# Designing a minibinder against adenylate kinase

An exposed protein strand poses a mixed chemical problem. Its backbone can trade hydrogen bonds with water for hydrogen bonds with a partner, but that partner must also accommodate the oily and charged side chains nearby. Here the site is a strand flanked by helices and loops on adenylate kinase from Alphaproteobacteria.

Target sequence: MTLITLFGRPGAGKSTVGDLLAERHGFVHLALGKMLKDPAVLGEIGIDPDEMRAAIASGRTVTSERLYPWLNERLRAMPDIVVDGYPRGSNSAGPFAALVDSLPGRRAVVALHLDSPTDVTHPRLAKRGRADDDERIASRDDEFERVQLPLLQSLPLRTQLITVDASDITDTVIADVERALNSVGAMPRR

Starting binder sequence: RIPVYVVWPRSARRELRRLVREQGASREELEAFLERLLGRLSSPRMRKLVREHRDQNVENLREQA

Folding the sequences together gives this model.
Amino acid sequence: MTLITLFGRPGAGKSTVGDLLAERHGFVHLALGKMLKDPAVLGEIGIDPDEMRAAIASGRTVTSERLYPWLNERLRAMPDIVVDGYPRGSNSAGPFAALVDSLPGRRAVVALHLDSPTDVTHPRLAKRGRADDDERIASRDDEFERVQLPLLQSLPLRTQLITVDASDITDTVIADVERALNSVGAMPRR
Amino acid sequence: RIPVYVVWPRSARRELRRLVREQGASREELEAFLERLLGRLSSPRMRKLVREHRDQNVENLREQA
């Protein structure tokens, strides 16, 4: 049983890799940002949809008081999971450590870092999303470097960090991910 | 520190296989090869993290050959 948390700058291919792991190896792929757009999910957490809309409109981060206990309960119930967007901010590091501490010792915990430079990711973002301007792209890359990358150094000691070159084509990247997961004994059995 | 496992690009793994299989690369040669590979990592923070776990990553290089 394996818990994977995805790391990578915008455009690194986290969603694609998560989907492929789900399709090929039976992981449940959980994208937190996508879940928080679903009113039914907000209802389960007890977050007011109007408050969520106001936070998104103003660029505020959703507070963690109800979210992380709810999320951790769901993650504990799943045998093989790939989570995208958790941990992300420094306020999520504590809740993530609490999740990992609550898991049976035999459960593999992996931080999968898709390493890709901006000269690769920026063209990918331009082709996919035309909503972002250069300032938003630079701001997201800065957040990744200043907030998300440091989280790799504060993950629970039980965590295996895997870094994969994600600048290549998808078939190469997923093959390297699969090789790494097998090498550390974190691949689910079928 | 948490264990670090880096999967290097295919071109780097090809060169590594040549270094290890054909010439029986010494520890010093593998350390030098690892140091050259650090330039492929996209951030200084990742380069520092891999250097902090150099012994493990040298051993991981042999495994990827």

All structures and changes in binding described here are computed, with none measured in the lab.

The binder has 65 residues, so every residue numbered above 100 belongs to the target. At the start, the backbones of binder Pro3, Tyr5 and Val7 pair with the target strand at Leu161 and Thr163. Binder Arg45 and Met46, on the third helix, rest against target Leu149. Each design is made from the best design so far and compared with it.

## Design 1

Which better describes the variant with Arg1 to Gln and Pro3 to Val: a stronger binder than the starting design, or a weaker one?

Prediction: A stronger binder.

Position 1 only grazes target Leu157 with either side chain. In the same loop, Val3 keeps the backbone pairing with target Leu161 and trades a hydrogen bond to Gln160 for packing against it. That packing may help, though the mutations are not tested separately. Both carry forward.

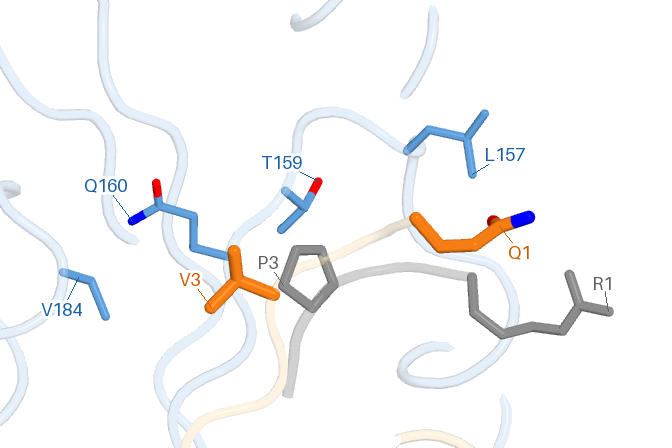
Arg1 to Gln and Pro3 to Val near target Leu157 and Gln160, with old side chains in gray, new ones in orange and target residues in blue. The close-ups each come from a single predicted structure, whose polar contacts are dashed; the text follows the consensus of the predictions, so the two can differ.

## Design 2

What is the verdict on Arg40 to Ser with Leu41 to Ala?

Prediction: Strongly detrimental.

Arg40, in the second helix, and Leu41, in the following loop, only brush target Asp115, with Leu41 also near Thr163. The variant cannot be placed reliably on the target. Such faint contacts do not explain the loss, so these residues may instead support the binder's own shape.

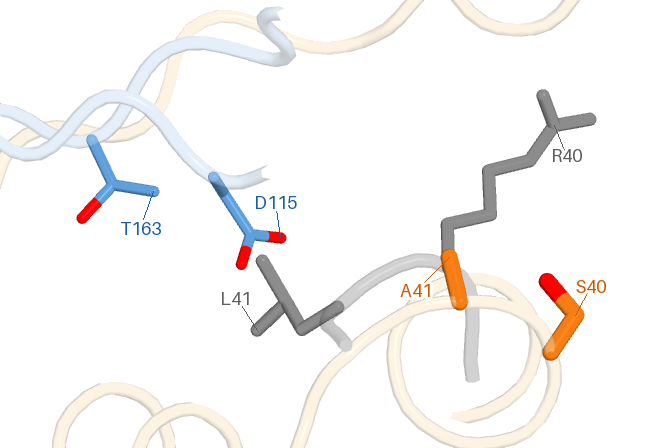
Arg40 to Ser and Leu41 to Ala, laid onto the earlier design's pose beside target Asp115 and Thr163.

## Design 3

Do Val4 to Tyr and Arg45 to Asn reduce the binder's affinity for the target?

Prediction: Yes, affinity seems to decrease sharply.

Val4, on the binder's strand, lightly touches target Leu161. Arg45 lies against target Leu149, Pro150 and Gln153 and hydrogen bonds to Gln153. No dependable binding arrangement emerges for the variant. Asparagine may be too short to replace arginine, or tyrosine too bulky for the strand position.

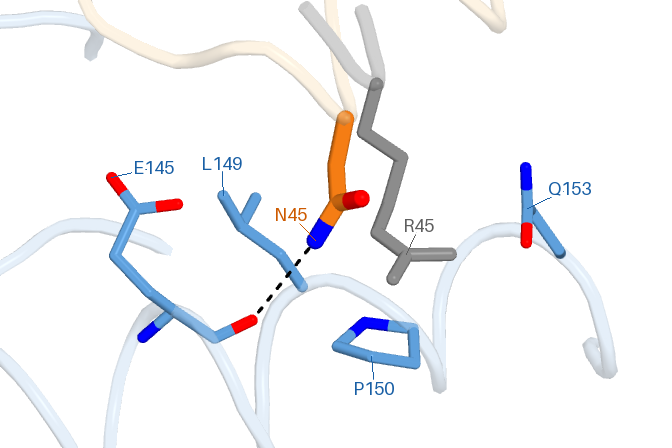
Arg45 to Asn beside target Leu149, Pro150 and Gln153.

## Design 4

Is the variant with Arg10 to Glu, Leu41 to Val and Ser43 to Ala a stronger or weaker binder than the best design so far?

Prediction: A much weaker one.

Arg10, in the first helix, hydrogen bonds to target Thr172, while loop residues Leu41 and Ser43 make only glancing contacts. The variant's position on the target is uncertain, and the effect of reversing a charge cannot be separated from that of trimming the loop's side chains.

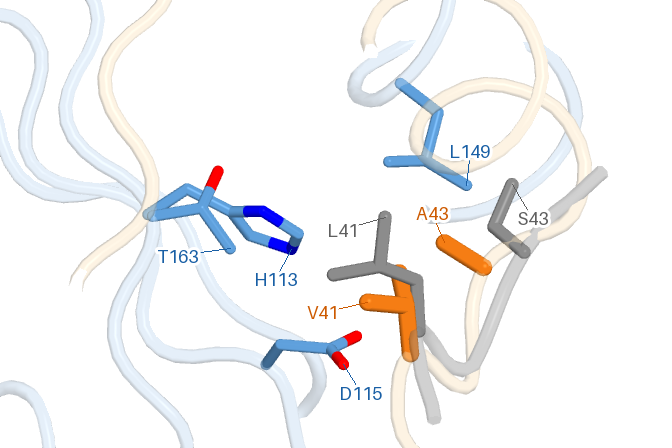
Leu41 to Val and Ser43 to Ala near target Asp115, Leu149 and Thr163.

## Design 5

What is the verdict on Val3 to Pro, Val7 to Glu and Met46 to Tyr?

Prediction: Strongly beneficial.

Met46 touches target His113 and Thr163. Tyr46 keeps those contacts, reaches Leu149 and Leu152, and hydrogen bonds to Thr163. A ring tipped with a hydroxyl plausibly suits this partly oily, partly polar patch.

Glu7, just past the binder's strand, keeps the backbone pairing with target Thr163. It gives up contact with Val164 and forms a salt bridge with Arg179, although it sits near the negative Asp176. Pro3 regains its hydrogen bond to target Gln160.

Elsewhere, binder Val6 meets Thr163, Arg13 meets Arg179 and Ser43 hydrogen bonds to Glu145, while Arg45 loses its bond to Gln153. No single mutation can take the credit, and all three carry forward.

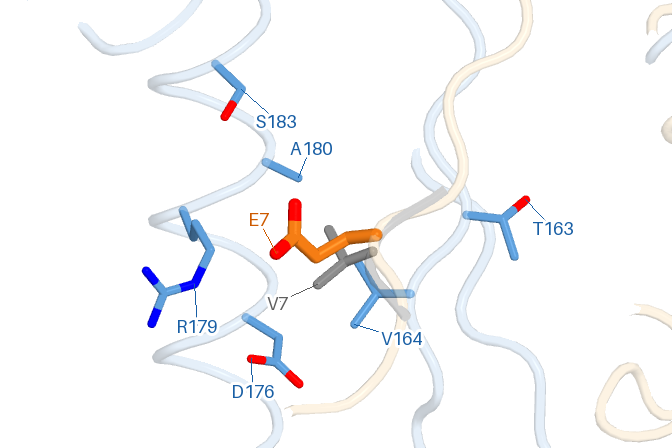
Val7 to Glu among target Thr163, Asp176, Arg179 and Ala180.

## Design 6

Do Gln1 to Phe and Arg13 to Trp reduce affinity?

Prediction: Yes, it seems to fall steeply.

Gln1 scarcely reaches target Leu157, but Arg13, on the first helix, forms a salt bridge with Asp176 and leans against Arg179. The variant finds no convincing placement. Tryptophan cannot supply the positive charge, which is a plausible cause, though Phe1 may contribute.

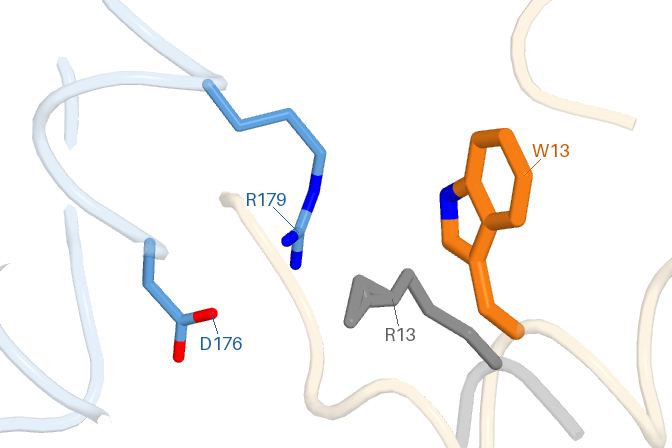
Arg13 to Trp beside target Asp176 and Arg179.

## Design 7

Do Ile2 to Arg, Glu7 to Val and Arg45 to Pro make a stronger binder or a weaker one?

Prediction: A far weaker one.

Like isoleucine, Arg2 contacts target Leu155, Leu157 and Leu161, and it adds hydrogen bonds to nearby target backbone. Binder Arg10 also gains a salt bridge with Asp168. However, Val7 loses the bridge to Arg179, and Pro3 no longer pairs with Leu161. Pro45 touches Gln153 but lacks arginine's bond to the Glu145 backbone, and it may distort its own helix. New polar contacts need not make up for those lost.

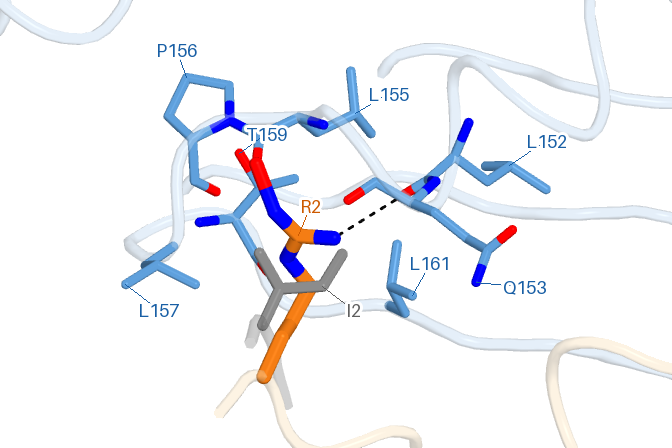
Ile2 to Arg near target Leu155, Leu157 and Leu161.

## Design 8

What is the verdict on Val6 to Tyr with Arg45 to His?

Prediction: Highly detrimental.

Strand residue Val6 rests on target Thr163, while Arg45 reaches Pro150 and the backbone of Glu145. The modelled complex is too uncertain to show new contacts. Tyrosine may crowd the paired strands, and histidine lacks arginine's reach and dependable charge.

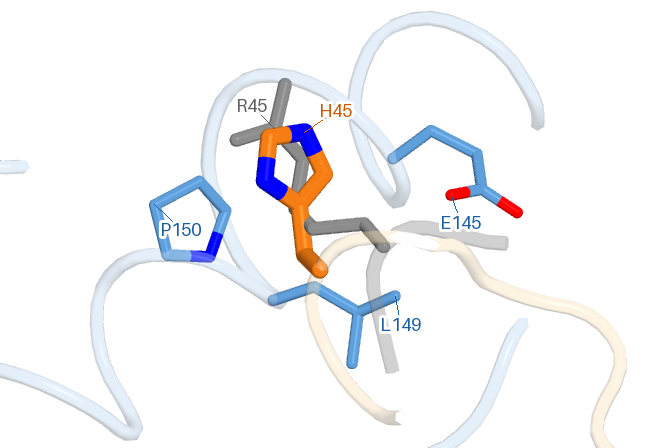
Arg45 to His near target Glu145, Leu149 and Pro150.

## Design 9

Do Pro9 to Lys and Tyr46 to Asn reduce affinity?

Prediction: Yes, affinity seems to decrease.

Lys9 keeps the loop's contact with target Asp165 and adds a salt bridge to it. Asn46 hydrogen bonds to target His113 and Thr163 but no longer covers Leu149 and Leu152. The binder's bonds to Glu145 also disappear, while Arg45 regains its bond to Gln153. This suggests that polar contacts do not replace the ring's hydrophobic packing.

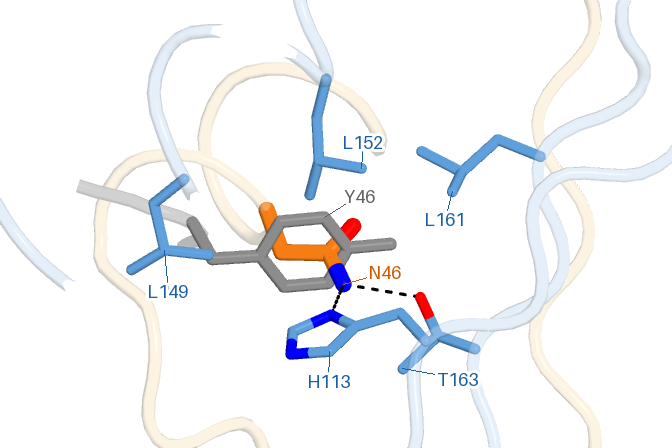
Tyr46 to Asn among target His113, Leu149, Leu152 and Thr163.

## Design 10

Which better describes the variant with Arg45 to Tyr and Glu52 to Tyr: stronger than the best design so far, or weaker?

Prediction: A weaker binder.

Tyr45 lies against target Leu149, Pro150 and Gln153, hydrogen bonding to Gln153 in place of the Glu145 backbone. Farther along the third helix, position 52 loses its faint touch on Gln153, and binder Leu49 also loses contact with that residue. The rings may change how this helix sits.

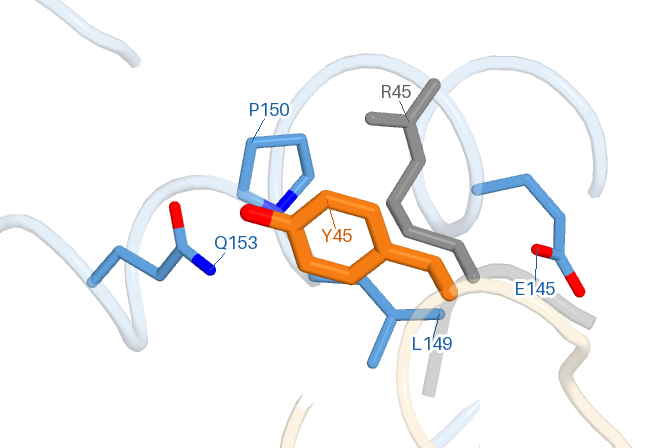
Arg45 to Tyr beside target Glu145, Leu149, Pro150 and Gln153.

## Design 11

What is the verdict on Tyr5 to Phe with Glu7 to Asn?

Prediction: Severely detrimental.

Phe5 lacks only a hydroxyl, yet it loses tyrosine's packing against target Ala180, Ser183 and Val184. Asn7 replaces the salt bridge with hydrogen bonds to Arg179 and the Asp176 backbone. Pairing with Thr163 survives, but neither position 3 nor position 5 still pairs with Leu161. The strand appears to peel away at one end, and either mutation could be responsible.

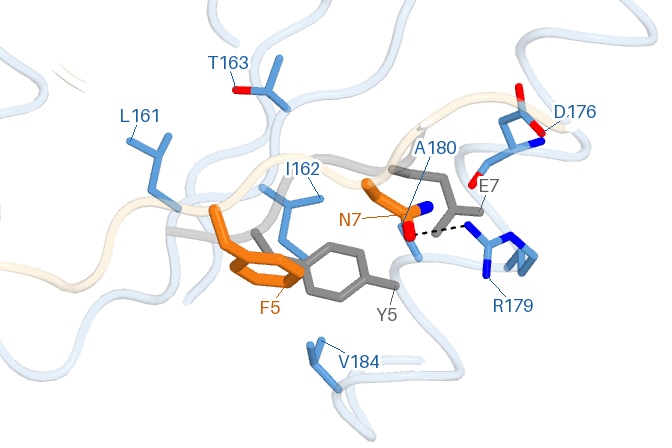
Tyr5 to Phe and Glu7 to Asn near target Leu161, Thr163, Arg179 and Val184.

## Design 12

Do Val4 to Ala and Arg40 to Asn lower affinity?

Prediction: Yes, it seems to drop greatly.

Val4 sits against target Leu161, which the smaller alanine hardly reaches. Position 40 stays at the fringe of Asp115. Binder Pro3 loses its hydrogen bonds to Gln160 and Leu161, and Tyr5 exchanges contact with Ser183 for Ile162. Branched valine favors strand geometry, so its removal may loosen this segment.

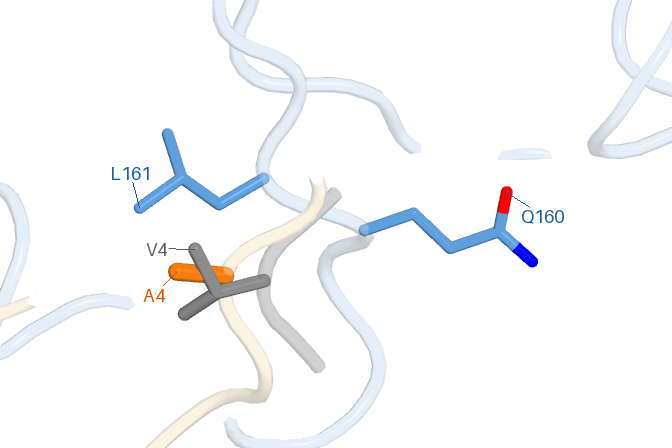
Val4 to Ala beside target Gln160 and Leu161.

## Design 13

Is the binder stronger or weaker with Glu7 to Asn and Leu49 to Met?

Prediction: Much weaker.

Met49, on the third helix, keeps contact with target Gln153 and adds Leu149. Asn7 holds on to Thr163 and Ala180 but loses Asp176 and Arg179. Binder Pro3 and Tyr5 stop pairing with Leu161, as in Design 11. The repetition casts suspicion on asparagine, the mutation these designs share.

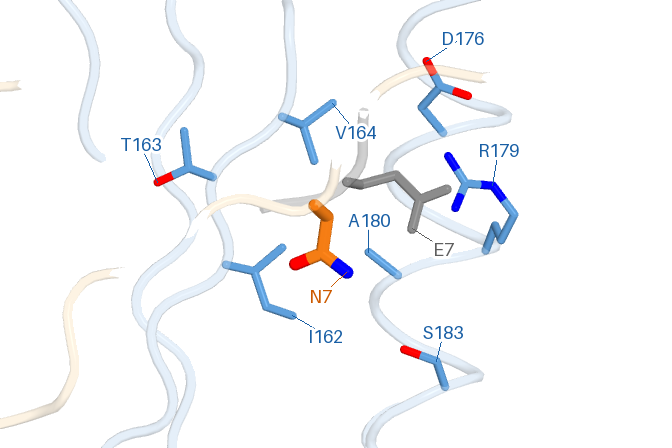
Glu7 to Asn among target Thr163, Asp176, Arg179 and Ala180.

## Design 14

What is the verdict on Glu7 to Ala with Leu41 to Arg?

Prediction: Strongly detrimental.

Alanine is presumably too short to reproduce glutamate's reach across target Asp176 and Arg179. Arginine puts a charge in place of an oily residue that only skims Asp115 and Thr163. With no trustworthy model of the complex, either change could explain the result.

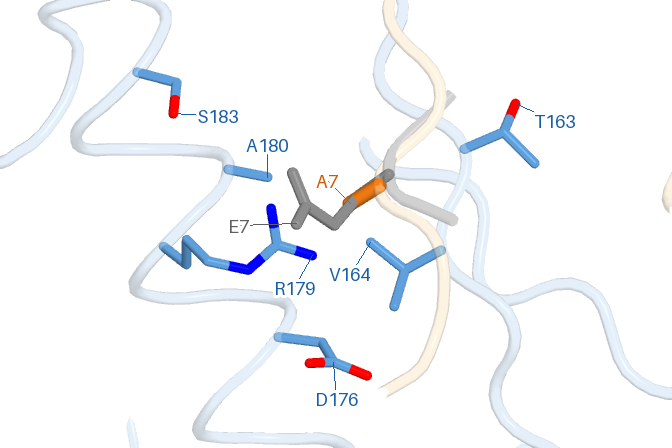
Glu7 to Ala near target Asp176, Arg179 and Ala180.

## Design 15

Do Glu7 to Met and Ser11 to Glu reduce affinity?

Prediction: No, affinity seems to increase.

Met7 preserves the backbone pairing with target Thr163 and the packing against Asp176, Arg179 and Ala180. It gives up the salt bridge but also removes a negative charge from beside Asp176. Length may therefore matter more than charge here. Position 11, in the first helix, makes no lasting target contact before or after, though an indirect effect is possible. Both mutations carry forward.

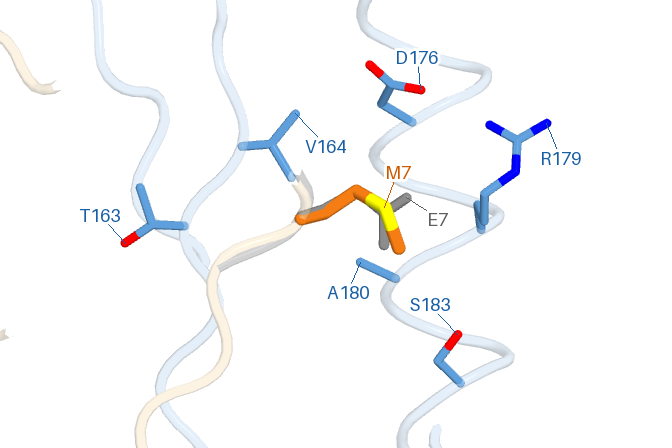
Glu7 to Met among target Thr163, Asp176, Arg179 and Ala180.

## Design 16

Do Arg10 to Leu and Leu41 to Ala give a stronger binder than the best design so far, or a weaker one?

Prediction: A far weaker one.

Arg10 now only grazes target Thr172, and Leu41 remains at the edge of Asp115 and Thr163. The variant has no reliable placement, which these light contacts do not explain. Every design that replaces Leu41 behaves this way, suggesting a structural role, although another mutation always accompanies it.

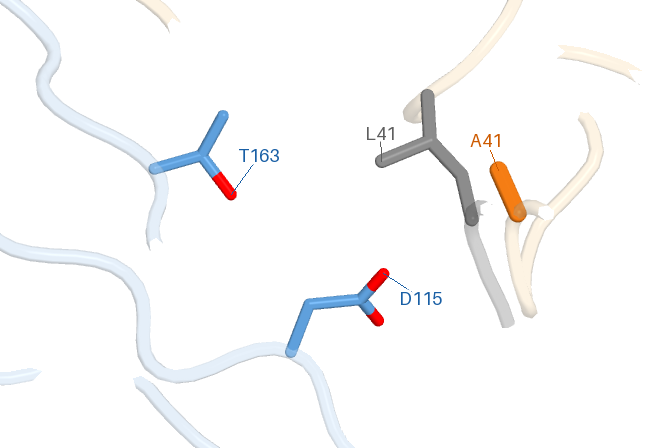
Leu41 to Ala beside target Asp115 and Thr163.

## The final design

Design 15 is the best overall, and its predicted binding is far better than that of the start. It carries Arg1 to Gln, Val7 to Met, Ser11 to Glu and Met46 to Tyr, with position 3 back at proline.

Final sequence: QIPVYVMWPREARRELRRLVREQGASREELEAFLERLLGRLSSPRYRKLVREHRDQNVENLREQA

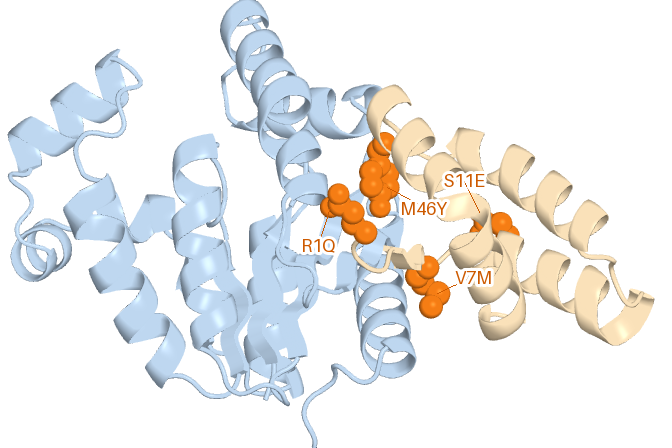
The whole final complex, with the target in pale blue, the binder in pale orange and the side chains that differ from the start as orange spheres.

## What this target wants from a binder

Because the mutations come in groups, preferences at single positions are inferences. The predictions favor a binder strand whose backbone pairs with target Leu161 and Thr163 through positions 3, 5 and 7. Hydrophobic side chains support it: Ile2 against the target's leucine cluster, valines at 4 and 6, and Tyr5 against Ala180, Ser183 and Val184. Position 7 does best with a long side chain spanning Asp176, Arg179 and Ala180, and it need not be charged.

On the third helix, the predictions favor Tyr46, which covers target Leu149 and Leu152 while hydrogen bonding to Thr163, and Arg45, which reaches the Glu145 backbone. Polar links complete the modelled interface, joining binder Arg13 to Asp176, Ser42 to Asp115 and Ser43 to Glu145.

The predictions argue against replacing binder Leu41, Arg45 or Arg13, putting short side chains at 7 or 46, or placing bulky rings at 4 or 6. Above all, they favor preserving the backbone pairing with target Leu161, since every design modelled without it fares far worse, even when new contacts form elsewhere.